# Nanobody swaps against aspartate 1-decarboxylase

Target, bacterial aspartate 1-decarboxylase: MQRTVMKSKIHRATVTRADLHYEGSCSIDPELMRAADIVVGEQLHIVNVTNGSRAITYAIEGAPGEIALNGAMAHIGETGDTVILITYAQYDDAELATHTPRVVQVDAANRQRVKASVH

Starting nanobody, numbered sequentially along the chain: QVQLQESGGGLVQAGGSLRLSCTTSGFIFSFYSMSWFRQAPGEEREFVGAIPATGSYADYADSVKGRFTISRDNAKNTFYLQMNSLKTEDTAVYYCAKGKRGGYYSDAAYDYYWGQGTQVTVSS

Structure prediction before any mutation:
């Protein structure tokens, strides 16, 4: 039996842009994608801490420090909002026994905190 | 597989303008950042600029800021380098590049896919 379990998250990032003109997606700084084990096109859950909204989309490559809500995702938040970006994967019991989710902490400019693997 | 093809190079007078194109295939272009580099004879490849998947804010080397503009057309799987106010020191082979694992860095040693290059020659 496989269970869907949190694989990674980018915790409390700041939305830098919301733009209805693009296809629905979330632009993410590629360094954060690497740190959180997020590949381009991967399903992404967004939780907006500021307003309580949540949605499901996919990740594309943004500029350094960018967290952008594109297309219809612009309806769930605005520039300056705090969000959590979460990925999930399917694990069997053997894989779960050694599974440790990746938690990426960031500062207000969306730079990864060097020694922070909290929560 | 991943293919990158530059075009639009040529000979131009100093102060002139030229527009380069990079046509791509073998990946979902609209999901990735793309980069321009250049290489003058006897020198290493130099970062020119990069553009994120949506085209939100392009990043530029200091030597070209205000003169060069990167844009992209995701419907055509193509991105562009508009070069204005060209100087003789802009003479180089220009390459488009895509990070093999995504992302970009100003260091050409990063693991890129490269195009074949297009020659730009600026005469005085």
């Amino acid at each position: 039996m496989q269970r869907t379990v949190m694989k990674s998250k980018i915790h409390r990032a700041t939305v830098t842009r919301a733009d209805l003109h693009y296809e629905g997606s979330c632009s993410i700084d590629p360094e954060l994608m690497r740190a959180a084990d997020i590949v381009v096109g991967e399903q992404l859950h967004i939780v907006n801490v500021t307003n309580g909204s949540r949605a499901i989309t996919y990740a594309i490559e943004g500029a350094p420090g960018e967290i952008a809500l594109n297309g219809a995702m612009a309806h769930i938040g605005e520039t300056g909002d705090t969000v959590i970006l979460i990925t999930y994967a399917q694990y069997d019991d053997a894989e779960l026994a050694t599974h440790t989710p990746r938690v990426v902490q960031v500062d207000a400019a969306n730079r990864q905190r060097v020694k922070a693997s909290v929560h | 597989q991943v293919q990158l093809q530059e075009s639009g190079g040529g000979l131009v007078q100093a102060g002139g303008s030229l527009r380069l194109s990079c046509t791509t295939s073998g990946f979902i272009f609209s999901f990735y950042s793309m980069s321009w580099f250049r290489q003058a004879p006897g020198e290493e490849r130099e970062f020119v600029g990069a553009i994120p998947a949506t085209g939100s804010y392009a990043d530029y080397a200091d030597s070209v800021k205000g003169r060069f503009t990167i844009s992209r057309d995701n419907a055509k799987n193509t991105f562009y380098l508009q070069m204005n106010s060209l100087k003789t020191e802009d003479t180089a082979v220009y390459y488009c590049a895509k990070g093999k694992r995504g992302g970009y860095y100003s260091d050409a040693a990063y693991d890129y896919y490269w195009g074949q290059g297009t020659q730009v020659t600026v005469s005085s």

All structures and effects on binding described here are computed predictions, not measurements.

## Trial 1

What does p.Tyr32Met + p.Ala53Lys + p.Ser56Gln do in CDR1 and CDR2?

Prediction: Computed binding goes down sharply. In the starting design, Tyr32 rests against target Val40 and Glu61, Ala53 pairs its backbone with target Glu61, and Ser56 hydrogen-bonds to target Glu66. The variant cannot be placed reliably, and no single swap can be blamed. The start remains the working design.

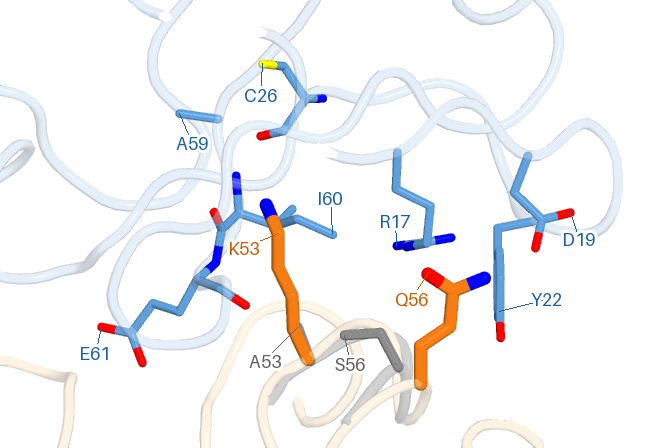
Swaps p.Ala53Lys + p.Ser56Gln overlaid on the earlier pose near target Arg17, Ile60 and Glu61, with old side chains gray, new ones orange and target residues blue. These views use one predicted model apiece and draw its polar contacts as dashes; the description keeps to bonds found in a majority of the models.

## Trial 2

How does p.Pro52Asp in CDR2 fare?

Prediction: Predicted affinity falls. Pro52 lies against target Gly62 and Ala63, while the aspartate variant has no dependable pose. A charged group may suit this small, uncharged patch less well than the proline ring.

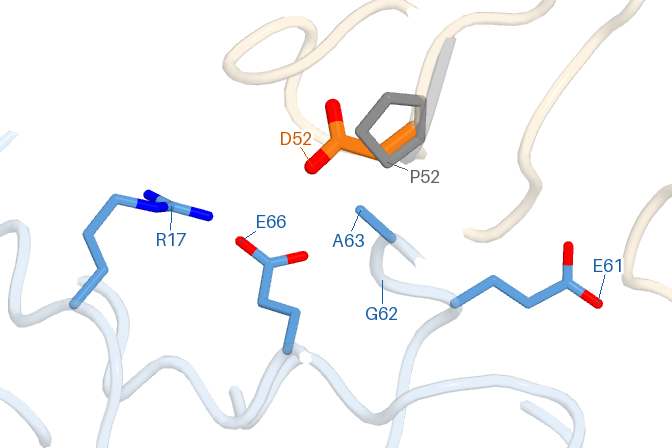
Swap p.Pro52Asp beside target Gly62, Ala63 and Glu66.

## Trial 3

What follows from p.Tyr105Phe in CDR3?

Prediction: Predicted binding is reduced. Phenylalanine still touches target Glu31 but lacks tyrosine's hydrogen bonds to target Glu31 and Arg34. The hydroxyl therefore seems useful beside these charged residues.

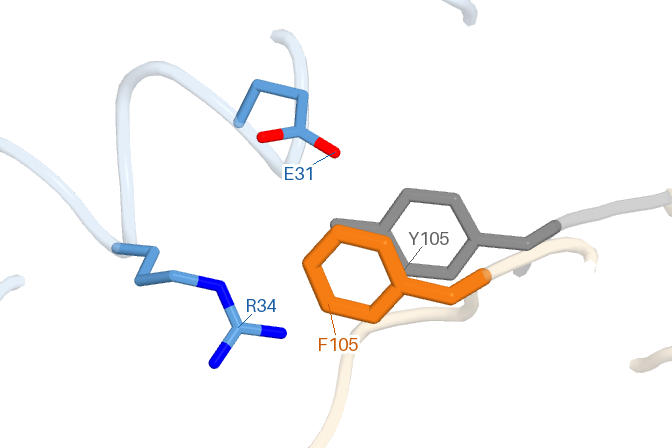
Swap p.Tyr105Phe with target Glu31 and Arg34.

## Trial 4

What happens with p.Ala53Tyr in CDR2?

Prediction: The swap is expected to hurt badly. Ala53 sits against target Ile60, its backbone hydrogen-bonded to that of target Glu61. Such a close approach may leave no room for a ring, although the variant's placement is too uncertain to confirm this.

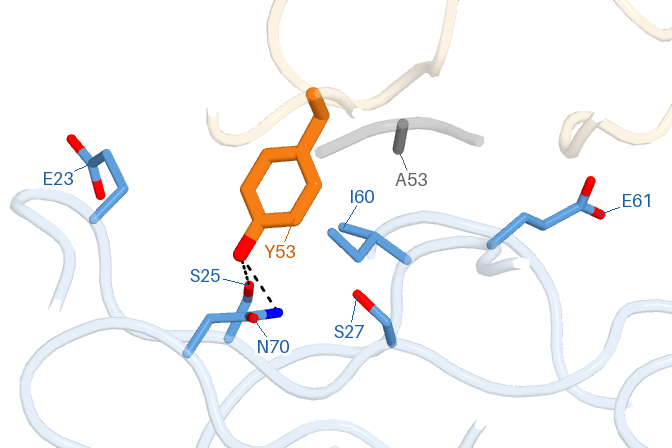
Swap p.Ala53Tyr among target Ser27, Ile60, Glu61 and Asn70.

## Trial 5

How does p.Ser30Ile in CDR1 affect the design?

Prediction: The predicted effect is negative. Ser30 only grazes target Ile60, and no reliable pose emerges with the larger, nonpolar isoleucine. That faint contact does not explain the loss.

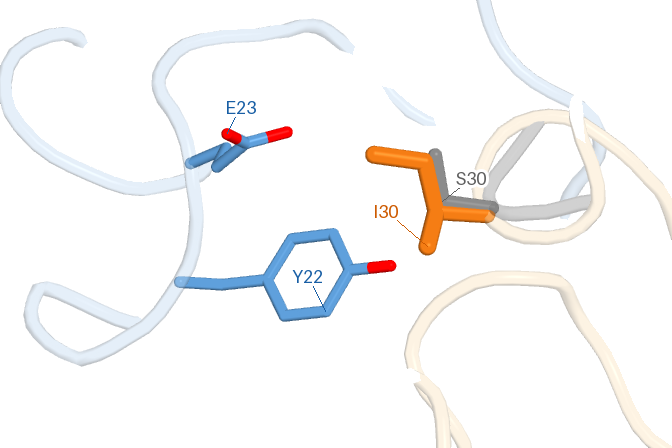
Swap p.Ser30Ile near target Tyr22 and Glu23.

## Trial 6

What comes of p.Ser33Gly in CDR1?

Prediction: Predicted binding is improved, and this becomes the working design. Gly33 keeps the backbone hydrogen bond to target Glu61, which needs no side chain. Binder Tyr104 gains contacts with target Pro30 and Gly62, including a hydrogen bond to the latter's backbone. Removing the serine side chain may let CDR3 settle closer.

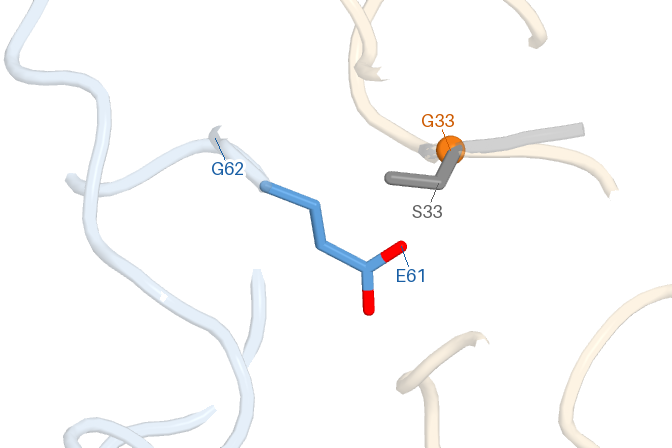
Swap p.Ser33Gly beside target Glu61 and Gly62.

## Trial 7

What does p.Tyr104Ile do in CDR3?

Prediction: Computed binding goes down. Tyr104 touches target Pro30 and Gly62 and hydrogen-bonds to the target backbone at Gly62 and Ala63. Isoleucine, shorter and without a hydroxyl, keeps only the Pro30 contact. Binder Tyr105 also loses its bond to target Arg34, and a new salt bridge from binder Arg101 to target Asp37 apparently cannot compensate.

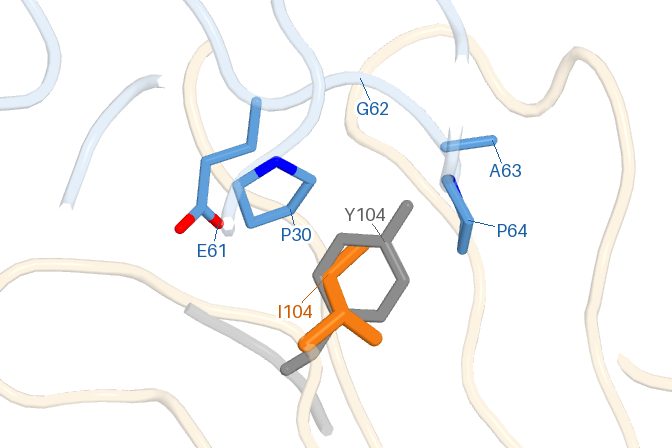
Swap p.Tyr104Ile with target Pro30, Gly62 and Ala63.

## Trial 8

How does p.Ala53Asn + p.Ser56Gly + p.Tyr110Gly, spanning CDR2 and CDR3, fare?

Prediction: Predicted affinity falls steeply. Beforehand, Ala53 meets target Ile60 and Glu61, Ser56 bonds to target Glu66, and Tyr110 brushes target Arg34. The variant has no trustworthy pose. Crowding at position 53 would fit trials 1 and 4, but these three swaps cannot be separated.

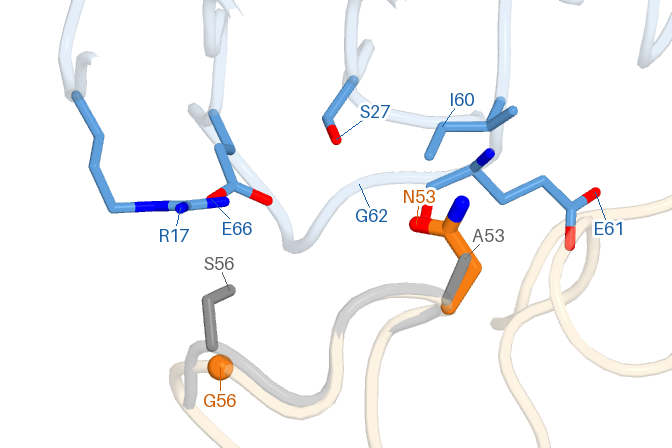
Swaps p.Ala53Asn + p.Ser56Gly overlaid on the earlier pose near target Ile60, Glu61 and Glu66.

## Trial 9

What about p.Ile28Pro + p.Pro52Thr + p.Ala109Ser, one swap in each CDR?

Prediction: The predicted effect is strongly negative. Of the original residues, only Pro52 steadily touches the target, at Gly62 and Ala63. Removing one proline and adding another could reshape the loops, but without a reliable pose the cause stays open.

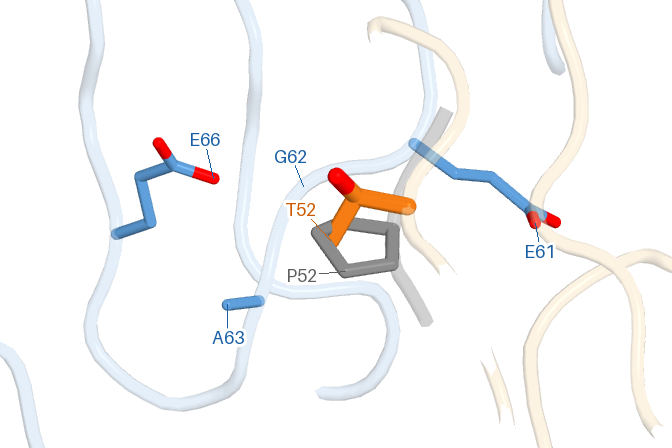
Swap p.Pro52Thr beside target Gly62 and Ala63.

## Trial 10

What is the effect of p.Tyr105Thr in CDR3?

Prediction: It is expected to hurt. Tyr105 lies along target Pro30, Glu31 and Arg34, hydrogen-bonding to Arg34 and the Pro30 backbone. Threonine makes no lasting contact, probably because it is too short. Neighbouring binder Tyr104 also loses some of its hold on target Gly62 and Ala63.

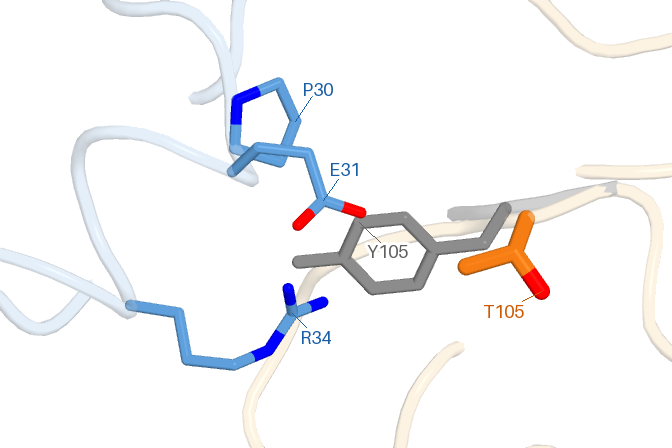
Swap p.Tyr105Thr with target Pro30, Glu31 and Arg34.

## Trial 11

What does p.Gly103Tyr + p.Tyr105Thr + p.Tyr110Thr do in CDR3?

Prediction: Predicted affinity rises, and all three swaps enter the working design. Gly103 offers only a backbone hydrogen bond to target Glu61. Tyr103 keeps it, nestles against target Met33, Arg34 and Ile38, and adds hydrogen bonds to Arg34 and the Ile38 backbone. Both threonines merely skim target Arg34.

Since p.Tyr105Thr alone is unfavorable, the new ring on this largely nonpolar patch plausibly outweighs that loss. A contribution from p.Tyr110Thr cannot be excluded.

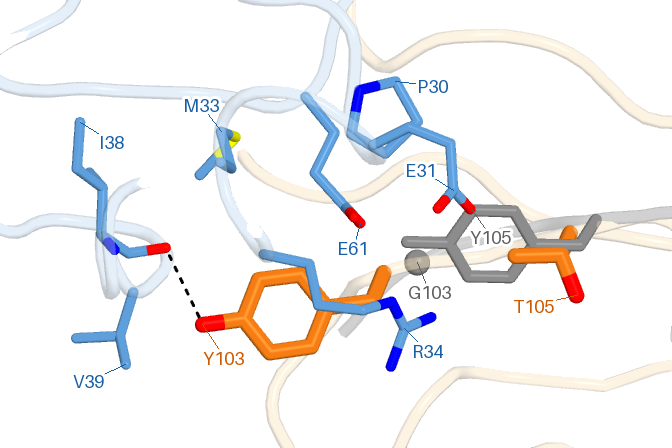
Swaps p.Gly103Tyr + p.Tyr105Thr near target Met33, Arg34, Ile38 and Glu61.

## Trial 12

How does p.Tyr103Asp in CDR3 fare?

Prediction: Predicted binding is greatly reduced. Aspartate forms a salt bridge with target Arg34 and keeps the backbone bond to target Glu61, but gives up target Met33 and Ile38. Pairing charges seems a poor substitute for the ring's broad contact.

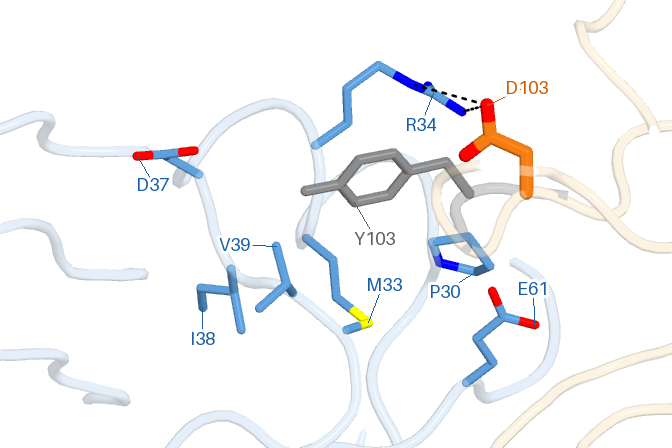
Swap p.Tyr103Asp with target Met33, Arg34 and Ile38.

## Trial 13

What follows from p.Ser56Arg in CDR2?

Prediction: Computed binding goes down. Serine's hydrogen bond to target Glu66 gives way to a salt bridge with target Asp19, and binder Tyr57 gains a bond to target Arg17. However, the new arginine also lies against Arg17. Repulsion between them, with the lost bond, may outweigh the gains.

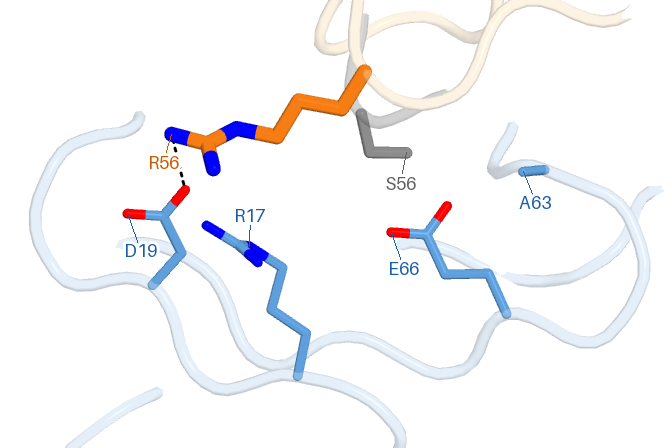
Swap p.Ser56Arg among target Arg17, Asp19 and Glu66.

## Trial 14

What happens with p.Ser56Met + p.Tyr103Arg + p.Tyr104Trp in CDR2 and CDR3?

Prediction: The combination is expected to hurt severely. Met56 trades the bond to target Glu66 for contact with target Arg17 and Tyr22. Arg103 loses target Met33 and Ile38 and puts a positive charge beside target Arg34. Trp104 touches target Pro30, Glu61 and Ala63 without tyrosine's hydrogen bonds. Any of these could contribute.

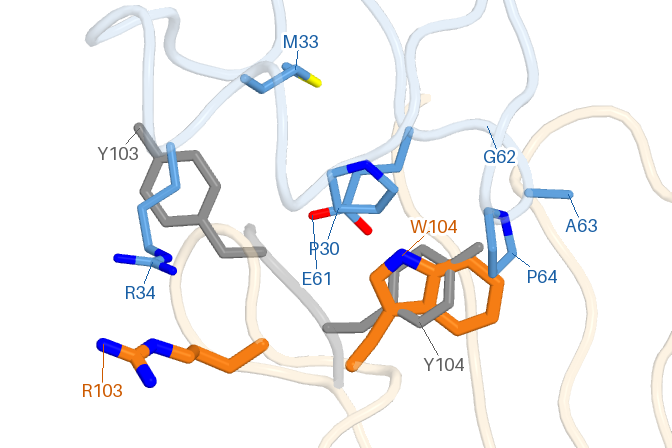
Swaps p.Tyr103Arg + p.Tyr104Trp near target Pro30, Arg34, Glu61 and Ala63.

## Trial 15

What comes of p.Gly33Ala + p.Pro52Thr + p.Tyr103Gly across the three CDRs?

Prediction: Predicted affinity falls a long way. Ala33 and Thr52 preserve their positions' contacts with target Glu61, Gly62 and Ala63, whereas Gly103 retains only its backbone bond to Glu61. Binder Ser56 also shifts from target Glu66 to Arg17, and binder Tyr104 leaves target Pro30. The missing ring is a plausible cause, though it is not tested alone.

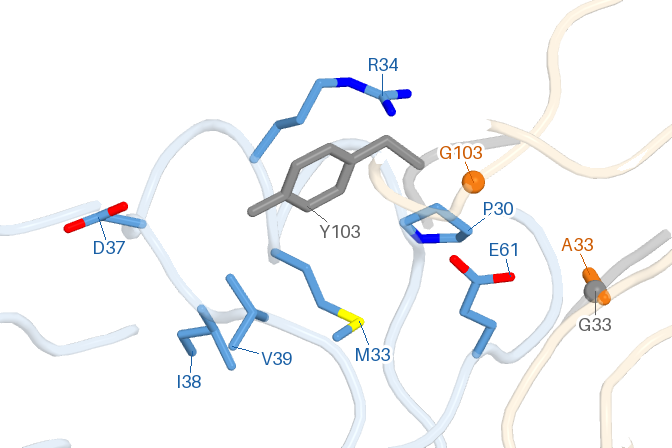
Swaps p.Gly33Ala + p.Tyr103Gly with target Met33, Arg34, Ile38 and Glu61.

## Trial 16

How does p.Tyr32Asp in CDR1 affect the design?

Prediction: Computed binding goes down sharply. Tyr32 covers target Val40, and the variant cannot be positioned with confidence. Aspartate probably matches that nonpolar side chain poorly and may be repelled by nearby target Glu61.

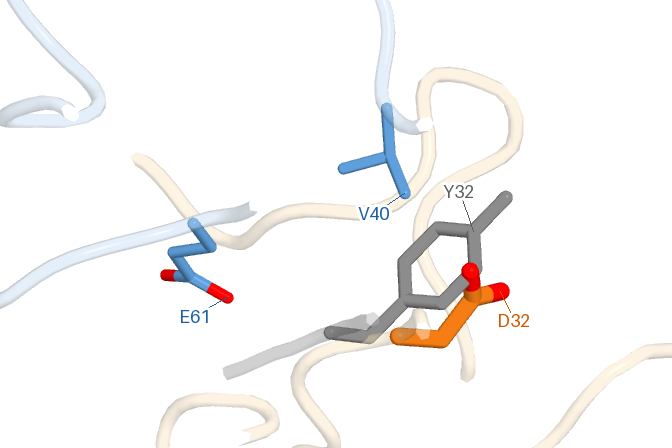
Swap p.Tyr32Asp beside target Val40 and Glu61.

## Trial 17

What does p.Pro52Gln do in CDR2?

Prediction: The predicted effect is strongly negative. Proline fits against target Gly62 and Ala63, while the longer, flexible glutamine yields no dependable pose. Together with the aspartate and threonine variants, this suggests that proline's compact, rigid shape matters.

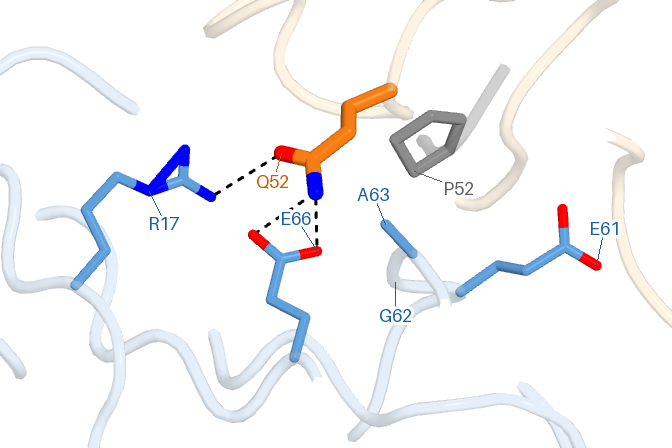
Swap p.Pro52Gln near target Gly62, Ala63 and Glu66.

## Trial 18

How does p.Phe31Tyr + p.Gly33Lys + p.Ser56Ile in CDR1 and CDR2 fare?

Prediction: Predicted binding is much reduced. In the working design, Phe31 sits among target Val40, Gly41, Tyr58 and Ile60, Gly33 bonds to target Glu61, and Ser56 bonds to target Glu66. Added bulk or the lost serine hydroxyl could be responsible, but the variant's pose is too uncertain to tell.

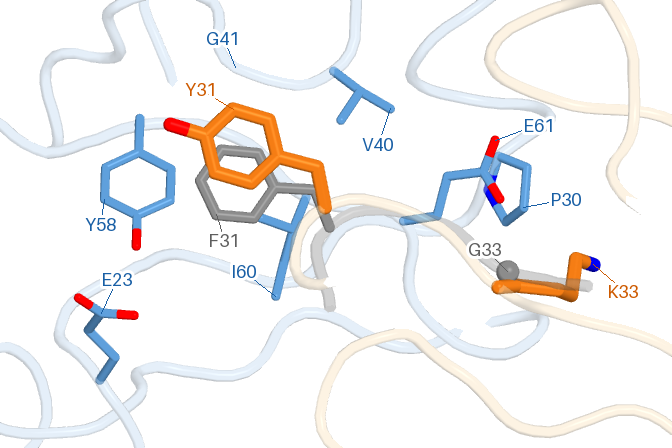
Swaps p.Phe31Tyr + p.Gly33Lys among target Val40, Tyr58, Ile60 and Glu61.

## Which design comes out best?

The working design from trial 11 does, carrying p.Ser33Gly + p.Gly103Tyr + p.Tyr105Thr + p.Tyr110Thr. Its predicted binding is greatly improved over the start, and its interface is modelled with moderate confidence.

Final nanobody: QVQLQESGGGLVQAGGSLRLSCTTSGFIFSFYGMSWFRQAPGEEREFVGAIPATGSYADYADSVKGRFTISRDNAKNTFYLQMNSLKTEDTAVYYCAKGKRGYYTSDAATDYYWGQGTQVTVSS

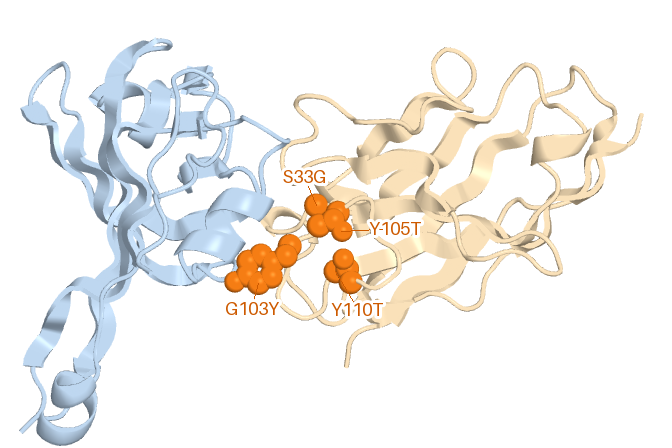
The whole final complex, with the target pale blue, the binder pale orange and side chains that differ from the start as orange spheres.

## What does this target want from a binder?

The predictions favor a close approach to target Glu61, which the binder's backbone hydrogen-bonds at positions 31, 33, 53, 103 and 104. Compact residues suit this region: glycine at 33, proline at 52 and alanine at 53. At the polar edge, binder Thr54 bonds to target Arg17 and binder Ser56 to target Glu66.

Around that core, the predictions favor aromatic rings. Binder Phe31 and Tyr32 cover the patch around target Val40, Tyr103 meets target Met33, Arg34 and Ile38, and Tyr104 spans target Pro30 and the Gly62 backbone. Tyrosine is preferred at 105 while 103 is glycine, but threonine is tolerated there alongside Tyr103 and Thr110.

They disfavor larger residues at binder position 53, replacing Pro52, isoleucine at 30 or 104, aspartate at 32 or 103, and arginine beside target Arg17 or Arg34. In these trials, a new salt bridge never makes up in predicted binding for the packing or hydrogen bonds lost with it.